# Fitting a helical minibinder to a cytochrome c domain

A surface built from short stretches of helix and from loops rich in glycine and proline poses an awkward chemical problem. Glycine has no side chain to grip, and proline has no backbone NH to donate a hydrogen bond. A partner must make do with exposed backbone and scattered side chains, without burying polar groups that it cannot satisfy. Here the target was a cytochrome c domain-containing protein, and the partner was a 74-residue minibinder.

Target sequence: MKTITKYLCVFLFILFTSNEILAQESTWKAPESANDLKNPFSGNTLAANKGKMIFRQTCVLCHGMKGDGTGGGGVSLNPKPANFLSKRVKDESDGALFWKMSQGNPPMASYKDIFSEDQRWQLVTYIRVLENQQ

Starting binder: DEKEKKKKQFILQLEQIAYMLETFHGGDEEAKKLAKEIKETAEDLIKNSDYKEVQKQYMKIIMKANQIIEKKSQ

Predicted structure:
């Protein structure tokens, strides 16, 4: 293999691995169409309590009891678990949050086959309760 | 392929959960059992399980680990 071709292959390999690293670290955004999804349980205390039970059983490990992204199971995750109390998450629509937990983005799993639509909306409703307790 | 990368990432996180259970909850028999279960199956999952099966096992393990952690924090 010619010397120039050899360095080109090494350079392309470096660029390839760099691109994958950057894609894994990119900020996760829901599509604009997710904003059209309306939470049928917005402000509903009973739904929030059901969401709290699901959240404590499943989400707390990574997102923490307060939802601030400090759960022990998330310590070494990259990207780190979202802080639901952050301005960025507070500014996202209920539909965007519902879409994200339904779709998943590793390391966060897709919950659409695990929780019903109502359960996923109940989780979103509880996340808003966590935000208001701060 | 994109699914294979995601599968490997989930399996890596299962191993991180096993490490967390052993390091911070190693005195709990349920935590020790779960950590051992994760370690024994991690290589098998990457070789013999598709992406959807790995997702199911990841969620099962997350729920078990969370129950152990919540129980101890009471």
């Amino acid at each position: 293999m010619k010397t120039i071709t050899k360095y080109l292959c090494v350079f392309l390999f470096i660029l390839f691995t760099s691109n994958e690293i950057l894609a894994q670290e990119s900020t996760w955004k829901a599509p604009e169409s997710a904003n059209d999804l309306k939470n049928p349980f917005s402000g509903n205390t009973l739904a929030a309590n059901k969401g709290k039970m699901i959240f404590r059983q499943t989400c707390v490990l990574c997102h923490g009891m307060k939802g601030d992204g400090t759960g022990g199971g998330g310590v070494s995750l990259n990207p780190k678990p979202a802080n639901f109390l952050s301005k960025r998450v507070k500014d996202e629509s209920d539909g965007a949050l519902f879409w994200k937990m339904s779709q998943g983005n590793p390391p966060m799993a897709s919950y659409k086959d695990i929780f019903s639509e109502d359960q996923r909306w109940q989780l979103v409703t509880y996340i808003r309760v966590l935000e208001n307790q701060q | 392929d994109e699914k294979e990368k995601k599968k490997k990432q989930f399996i890596l996180q299962l191993e991180q959960i096993a490490y967390m259970l052993e390091t911070f909850h190693g005195g709990d028999e349920e935590a020790k059992k779960l950590a051992k279960e994760i370690k024994e199956t991690a290589e098998d999952l990457i070789k013999n399980s598709d992406y959807k099966e790995v997702q199911k096992q990841y969620m099962k393990i997350i729920m078990k680990a969370n129950q152990i952690i919540e129980k101890k924090s009471q």

All structures and outcomes described here are computational predictions, not laboratory measurements. The starting binder could not be placed on the target with confidence.

## M59L/M63L

The replacements M59L/M63L seemed not to matter for predicted binding. Both exchanged a flexible methionine in the binder's third helix for a branched leucine of similar hydrophobicity. The binder still had no reliable placement, so no contacts could be compared, and the starting sequence was retained.

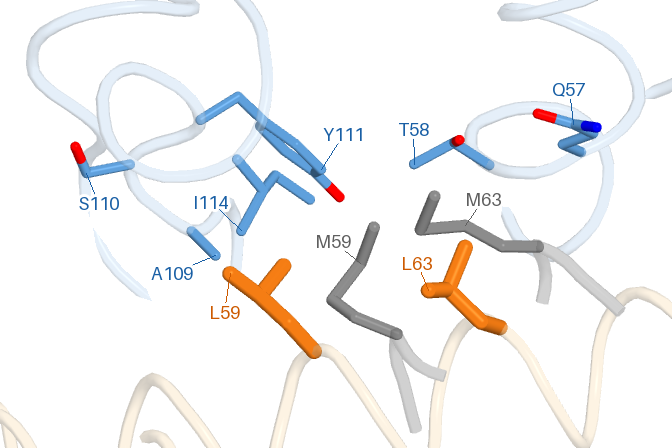
Binder replacements M59L/M63L with target Thr58, Ala109, Tyr111 and Ile114; in the close-ups, old side chains are gray, new ones orange and target residues blue. Only one of the repeated predictions is pictured each time, with dashes for its possible hydrogen bonds; the description keeps to bonds found in a majority of the models.

## Q16L/E70Y

The predicted effect of Q16L/E70Y on binding was neutral. Leucine in the binder's first helix and tyrosine in its third added nonpolar surface, but the binding mode remained undefined. Neither replacement was kept.

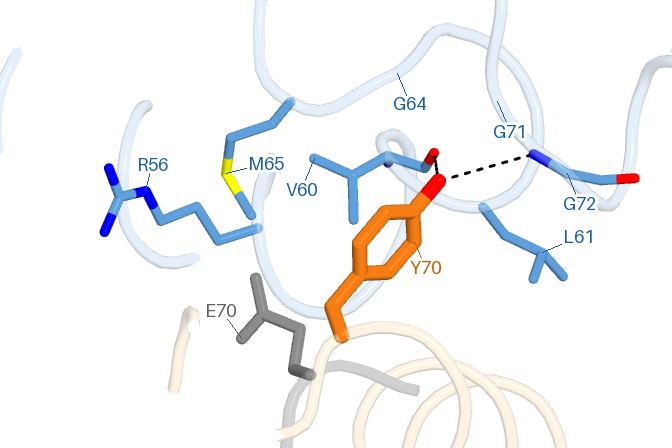
Binder replacement E70Y with target Arg56, Val60, Leu61 and Met65.

## E2Q/Q9K

With E2Q/Q9K, the modelled interface was better than that of the starting binder, and a definite binding mode emerged. In the first helix, Gln2 made no lasting contact, while Lys9 rested against target Pro106. Lysine's methylene groups can cover a proline ring while its charge stays in water. Both replacements also made the binder more positive, however, and their contributions could not be separated. This became the best design so far.

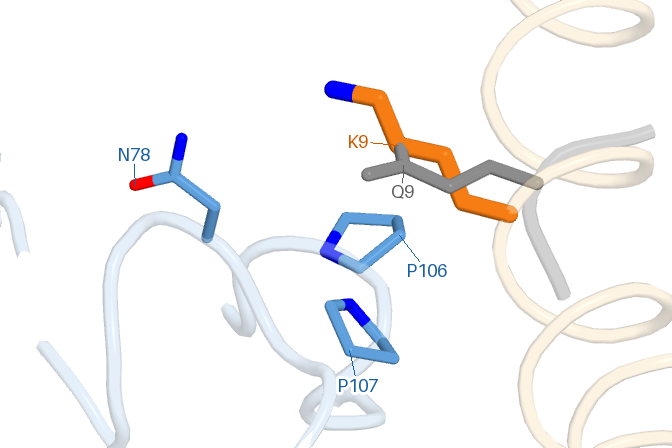
Binder replacement Q9K with target Asn78, Pro106 and Pro107.

## M59L/M63D

Following M59L/M63D, the binder was predicted to bind far more weakly and lost its defined position. Binder Met59 had lain against target Thr58, Ala109, Tyr111 and Ile114, and binder Met63 against target Thr58 and Phe115. Aspartate probably suited this largely nonpolar patch poorly, since a carboxylate is costly to remove from water. The pair was discarded.

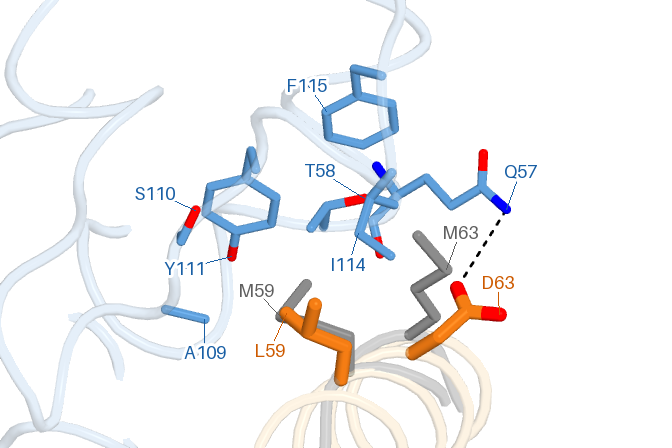
Binder replacements M59L/M63D with target Thr58, Tyr111, Ile114 and Phe115.

## K8L/Y58K

When the binder took on K8L/Y58K, its predicted engagement was severely impaired, and no dependable complex remained. Binder Lys8 had made no consistent contact. Binder Tyr58, in the third helix, had covered target Pro107 and Ala109 and hydrogen-bonded to the Pro107 backbone. Losing this combination of ring and hydroxyl was the likelier cause, and neither replacement was kept.

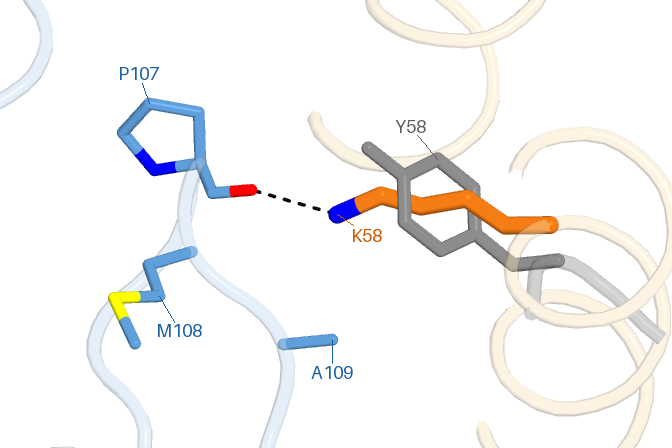
Binder replacement Y58K with target Pro107, Met108 and Ala109.

## M20Y/M59L

When M20Y/M59L was introduced into the best design so far, predicted binding improved. Met20, in the binder's first helix, had only grazed target Leu61, Gly72 and Gly73, whereas Tyr20 lay against all three. A flat ring plausibly suits glycines, which let it approach the backbone closely. Binder Leu59 kept target Ala109, Tyr111 and Ile114 but gave up Thr58.

The wider interface also shifted. Binder Tyr51 gained target Pro106, and binder Gln55 gained target Ala109 and Ser110. Binder Lys52 lost its salt bridge to target Asp113, while binder Ile62 and Met63 parted from target Leu61 and Phe115, respectively. Both replacements were carried forward.

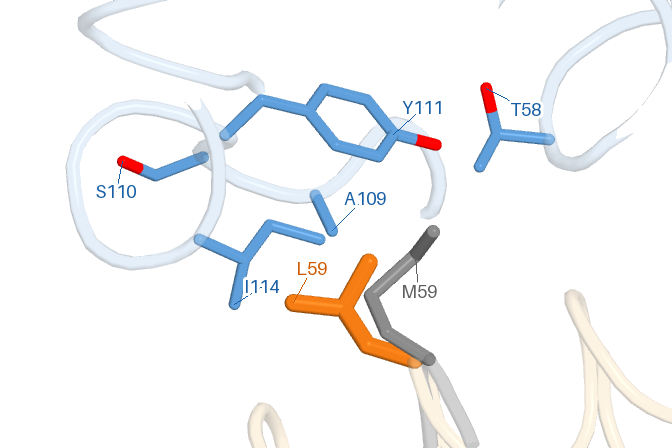
Binder replacement M59L with target Thr58, Ala109, Tyr111 and Ile114.

## Q55E/I69L

The third-helix pair Q55E/I69L seemed to help binding in the model and was adopted. Like glutamine, binder Glu55 touched target Ala109 and hydrogen-bonded to the Ser110 backbone, although it no longer packed against that serine. Binder Leu69 met target Leu61, as isoleucine had. A carboxylate may accept a backbone hydrogen bond more strongly than an amide, but the contacts did not clearly explain the gain.

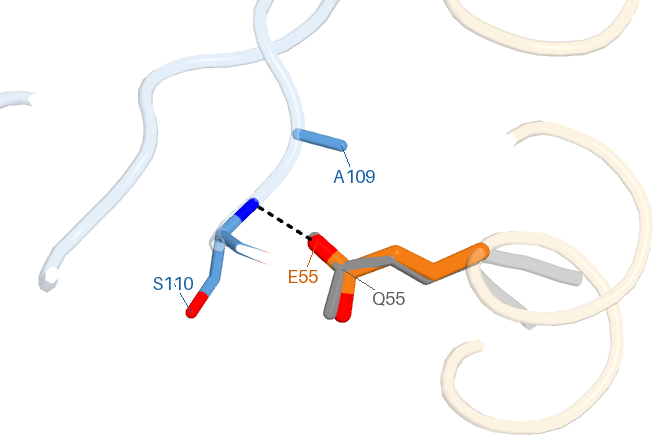
Binder replacement Q55E with target Ala109 and Ser110.

## Y51E/Y58H

The computed effect of Y51E/Y58H on binding was detrimental. Binder Glu51 lost tyrosine's contact with target Pro106. Binder His58 preserved the hydrogen bond to the target Pro107 backbone but no longer covered Pro107 and Ala109. Elsewhere, binder Gln16 gained a hydrogen bond to the target Gly72 backbone, while binder Tyr20 and Ile62 lost target Gly73 and Thr58, respectively. Hydrogen bonds apparently could not make up for the lost packing, and both tyrosines stayed.

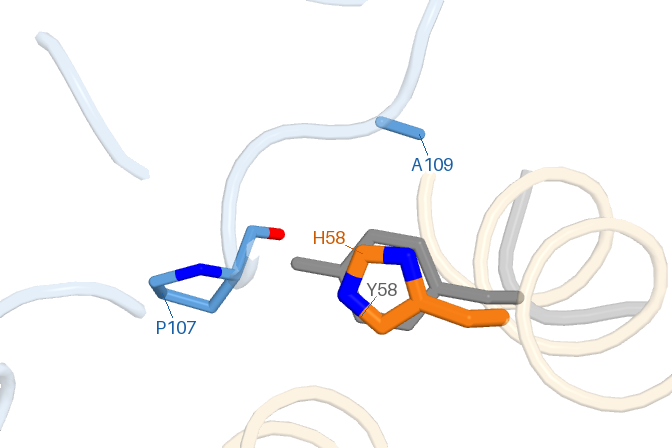
Binder replacement Y58H with target Pro107 and Ala109.

## F10Y/Q13H

With F10Y/Q13H in the first helix, the modelled interface was better than that of the best design so far, and both replacements were kept. Binder Tyr10 covered target Pro106, Pro107 and Ala109, as phenylalanine had. Binder His13 retained glutamine's hydrogen bond to the target Gly73 backbone and its contacts with Leu77 and Pro107. The unchanged partners left the gain unexplained, although a rigid imidazole may pay less entropy than glutamine to make the same bond.

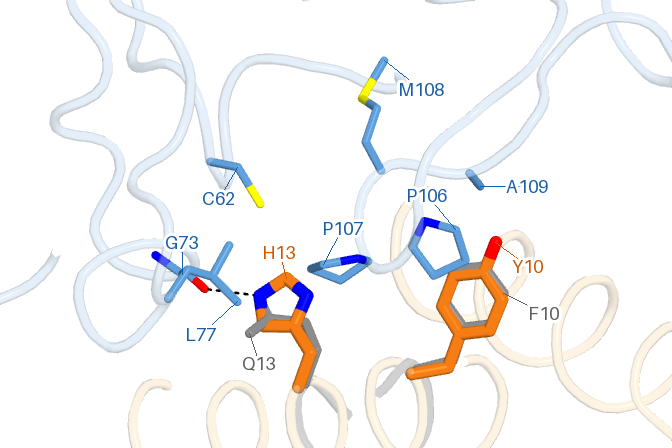
Binder replacements F10Y/Q13H with target Gly73, Leu77, Pro106, Pro107 and Ala109.

## H13N/Q16S

Following H13N/Q16S, the binder was expected to bind more weakly. Binder Asn13 still touched target Leu77 and Pro107 but lost the hydrogen bond to Gly73, and binder Ser16 only brushed target Ser76, against which glutamine had rested. Both new side chains were probably too short for the gap between the first helix and this target segment. They were discarded.

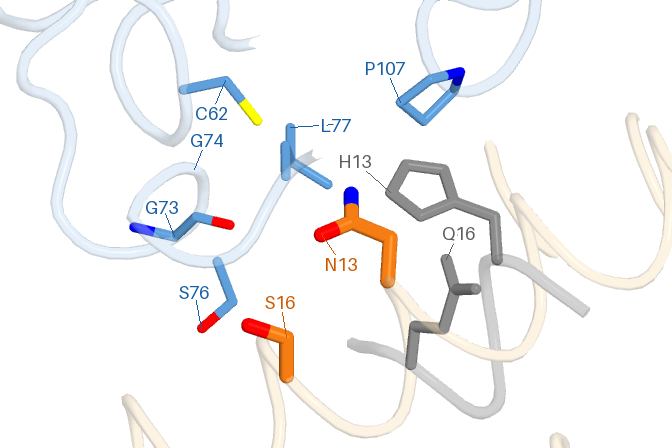
Binder replacements H13N/Q16S with target Gly73, Ser76, Leu77 and Pro107.

## K6V/L59Y

When the binder took on K6V/L59Y, its modelled engagement was greatly impaired. Val6, in the first helix, kept lysine's contact with target Pro106. Binder Tyr59 retained target Tyr111 and Ile114 but exchanged Ala109 for Phe115. The ring may have been too bulky for a space that had accepted methionine and leucine, though valine's lost charge and low helix propensity could also have contributed. Neither was kept.

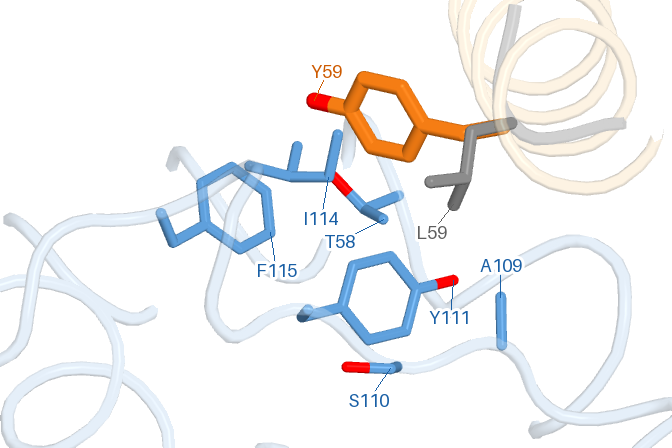
Binder replacement L59Y with target Ala109, Tyr111, Ile114 and Phe115.

## K9L/Q16R

When K9L/Q16R was introduced, predicted binding weakened, and the pair was set aside. Binder Leu9 and Arg16 still met target Pro106 and Ser76, respectively, and the only contact lost was a distant one, between binder Met63 and target Thr58. The local contacts therefore offered no clear explanation.

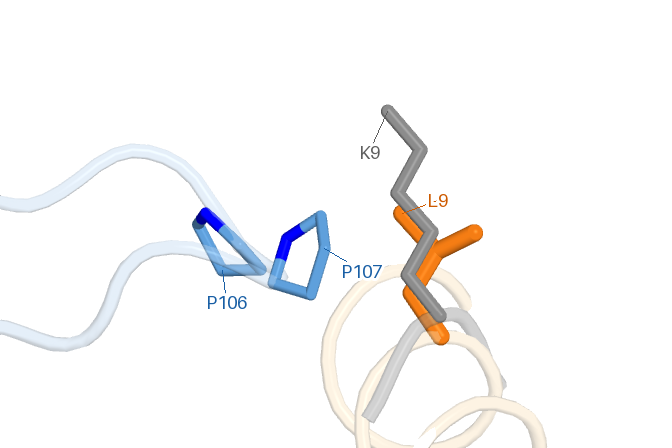
Binder replacement K9L with target Pro106 and Pro107.

## Y10I/I17F

The pair Y10I/I17F seemed to hurt predicted binding severely. Binder Ile10 reached only target Pro106, giving up Pro107 and Ala109. Binder Phe17 kept isoleucine's contact with target Leu61 and added Gly73, while neighboring Tyr20 lost both and met target Val75. The likely reading was too little side chain at position 10, and enough extra bulk at 17 to displace Tyr20. Both were rejected.

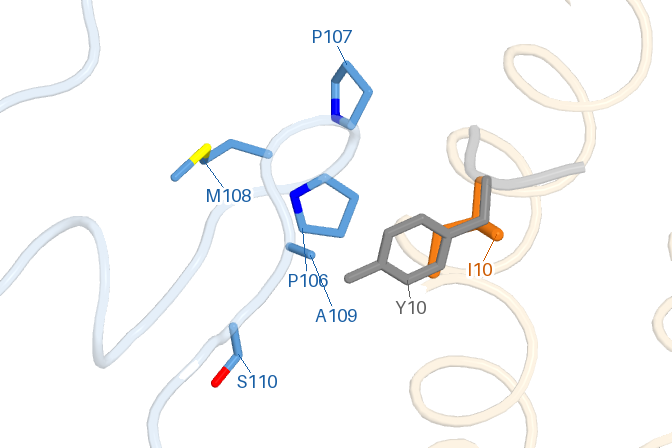
Binder replacement Y10I with target Pro106, Pro107 and Ala109.

## Y10F/Y58G

The computed effect of Y10F/Y58G on binding was strongly detrimental, and the pair was dropped. Binder Gly58 made no lasting contact, binder Phe10 touched only target Ala109, and binder Met63 lost target Thr58. Phenylalanine had earlier covered both target prolines when Tyr58 was present. This suggested that Tyr58 helped to seat the ring at position 10, although glycine may also have loosened the third helix.

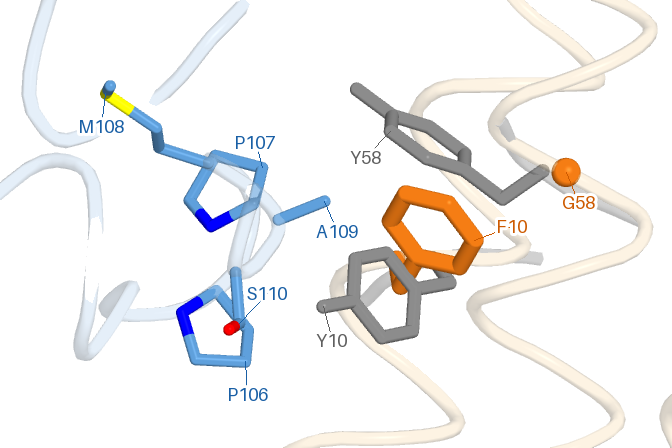
Binder replacements Y10F/Y58G with target Pro106, Pro107 and Ala109.

## Y58D/A65G

With Y58D/A65G, the modelled interface was far poorer than that of the best design so far. Binder Asp58 scarcely reached target Pro107 and lost both the hydrogen bond and the contact with Ala109. Binder Gly65 lacked the methyl group that had rested on target Leu61. Both residues are also poor helix formers, which may have compounded the losses. Neither was retained.

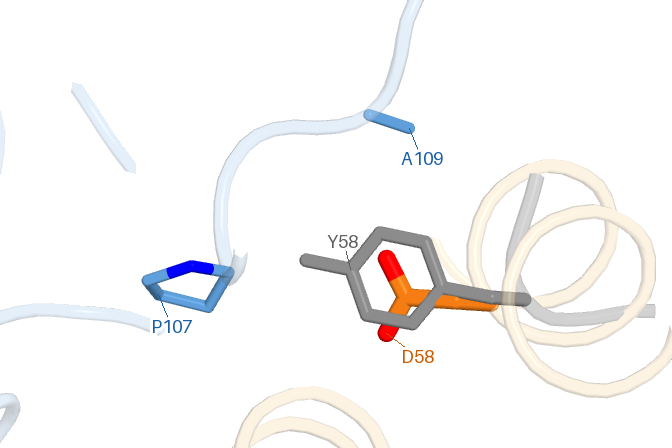
Binder replacement Y58D with target Pro107 and Ala109.

## E55V/A65L

Following E55V/A65L, the binder was predicted to bind more weakly. Binder Val55 could not hydrogen-bond to the target Ser110 backbone and only grazed Ala109. Binder Leu65 kept contact with target Leu61, and binder Ile62 gained it, but binder Ile17 and Tyr20 lost it. Tyr20 also exchanged target Gly73 for Val75. The larger leucine may have crowded the first helix away from Leu61. The pair was discarded.

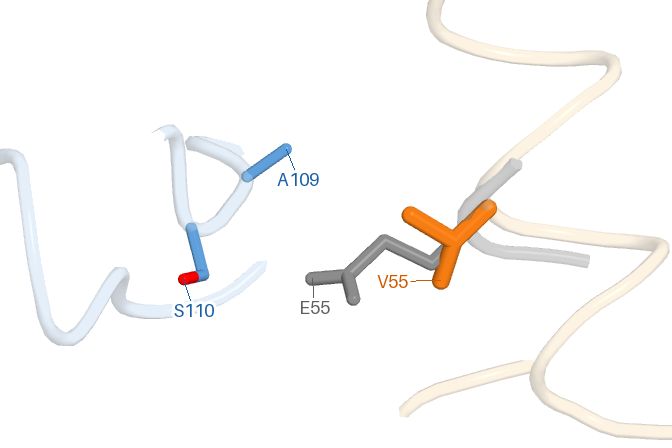
Binder replacement E55V with target Ala109 and Ser110.

## Y10R/E55K

When the binder took on Y10R/E55K, its predicted engagement was badly impaired, and its placement became uncertain. Arginine removed the aromatic ring that had covered target Pro106, Pro107 and Ala109. Lysine, a hydrogen-bond donor, could not stand in for glutamate as an acceptor at the target Ser110 backbone. Either loss might have sufficed, and neither replacement was kept.

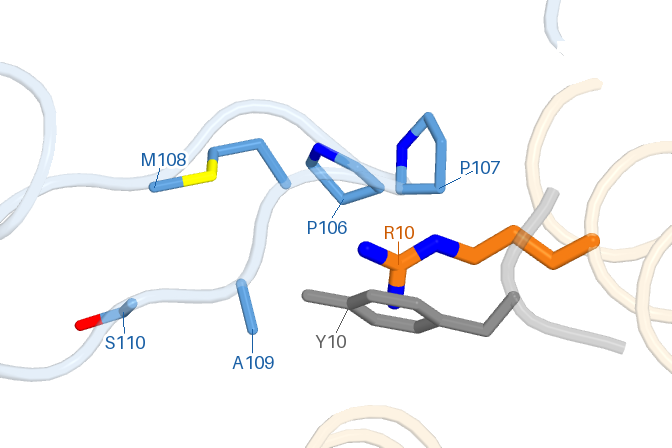
Binder replacement Y10R, laid onto the earlier design's pose, with target Pro106, Pro107 and Ala109.

## Y58W/N66Y

When Y58W/N66Y was introduced, predicted binding was greatly weakened, with no trustworthy binding mode. Binder Asn66 had nestled against target Gln57, Thr58 and Leu61, hydrogen-bonding to the backbone of Val60 and Leu61. Tyrosine was unlikely to reproduce that compact amide's geometry, while tryptophan at binder position 58 lacked the hydroxyl that had reached target Pro107. Both were rejected, although the damage could not be divided between them.

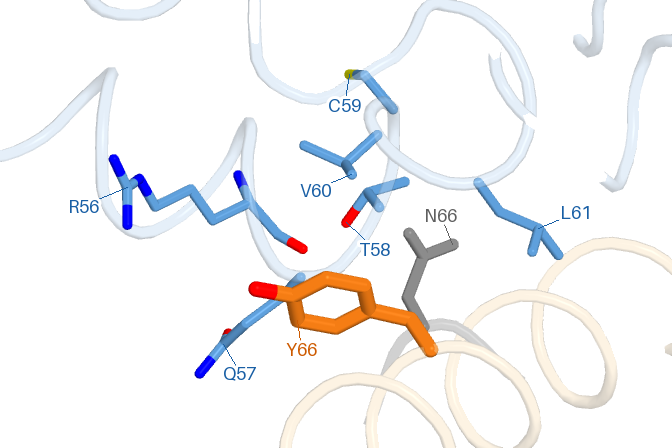
Binder replacement N66Y with target Gln57, Thr58, Val60 and Leu61.

## L59I/M63F

The pair L59I/M63F seemed to help binding in the model and was adopted. Binder Ile59 kept leucine's contacts with target Ala109, Tyr111 and Ile114. Where methionine had touched only target Thr58, binder Phe63 also reached Ile114 and Phe115. Fuller coverage of this nonpolar patch was a plausible cause, though neither replacement was tested alone.

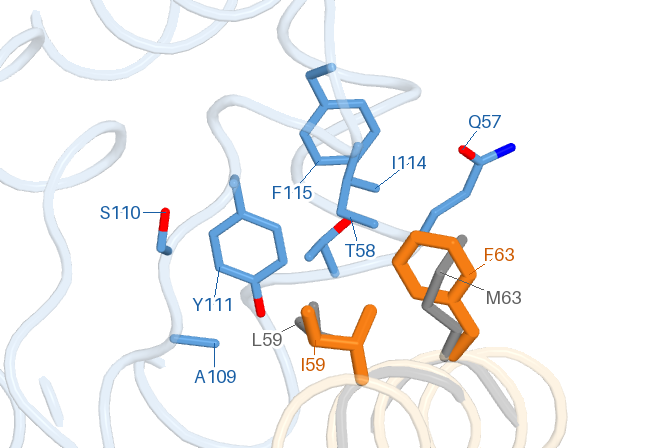
Binder replacements L59I/M63F with target Thr58, Tyr111, Ile114 and Phe115.

## The resulting binder

The best design overall carried E2Q/Q9K/F10Y/Q13H/M20Y/Q55E/M59I/M63F/I69L. It had a confidently modelled interface and was predicted to bind far better than the starting sequence.

Final binder: DQKEKKKKKYILHLEQIAYYLETFHGGDEEAKKLAKEIKETAEDLIKNSDYKEVEKQYIKIIFKANQILEKKSQ

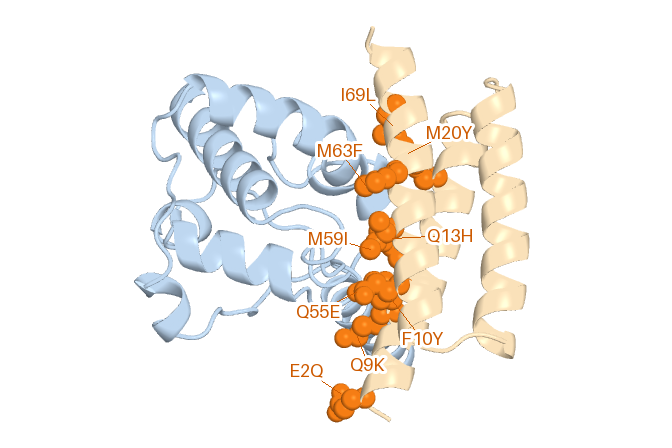
The final complex, with the target in pale blue, the binder in pale orange and the side chains that differ from the start as orange spheres.

## What this target wants from a binder

Because replacements came in pairs, the preferences at individual positions are inferences. The predictions favored aromatic cover for the target's Pro106–Ala109 loop, supplied by binder Tyr10, Tyr51 and Tyr58 and flanked by Lys6 and Lys9. Tyr58 combined packing with a backbone hydrogen bond, and every design that replaced it fared worse.

They also favored polar groups sized to reach the target's backbone: binder His13 for Gly73, Glu55 for Ser110, and Asn66 for Thr58, Val60 and Leu61. At the edges, binder Gln16 rested on target Ser76, and binder Glu70 formed a salt bridge with target Arg56.

The remaining surfaces called for nonpolar side chains of the right size. The patch around target Tyr111, Ile114 and Phe115 was best served by an aliphatic residue at binder position 59 and phenylalanine at 63, with Ile62 alongside on target Thr58. Target Leu61 was enclosed by binder Ile17, Ala65, Leu69 and Tyr20, whose ring also covered target Gly72 and Gly73.

The predictions argued against losing the ring at binder position 10 or the tyrosine at 58, shortening 13 and 16, removing the hydrogen-bond acceptor at 55, placing aspartate at 63, and adding bulk at 17, 59, 65 or 66.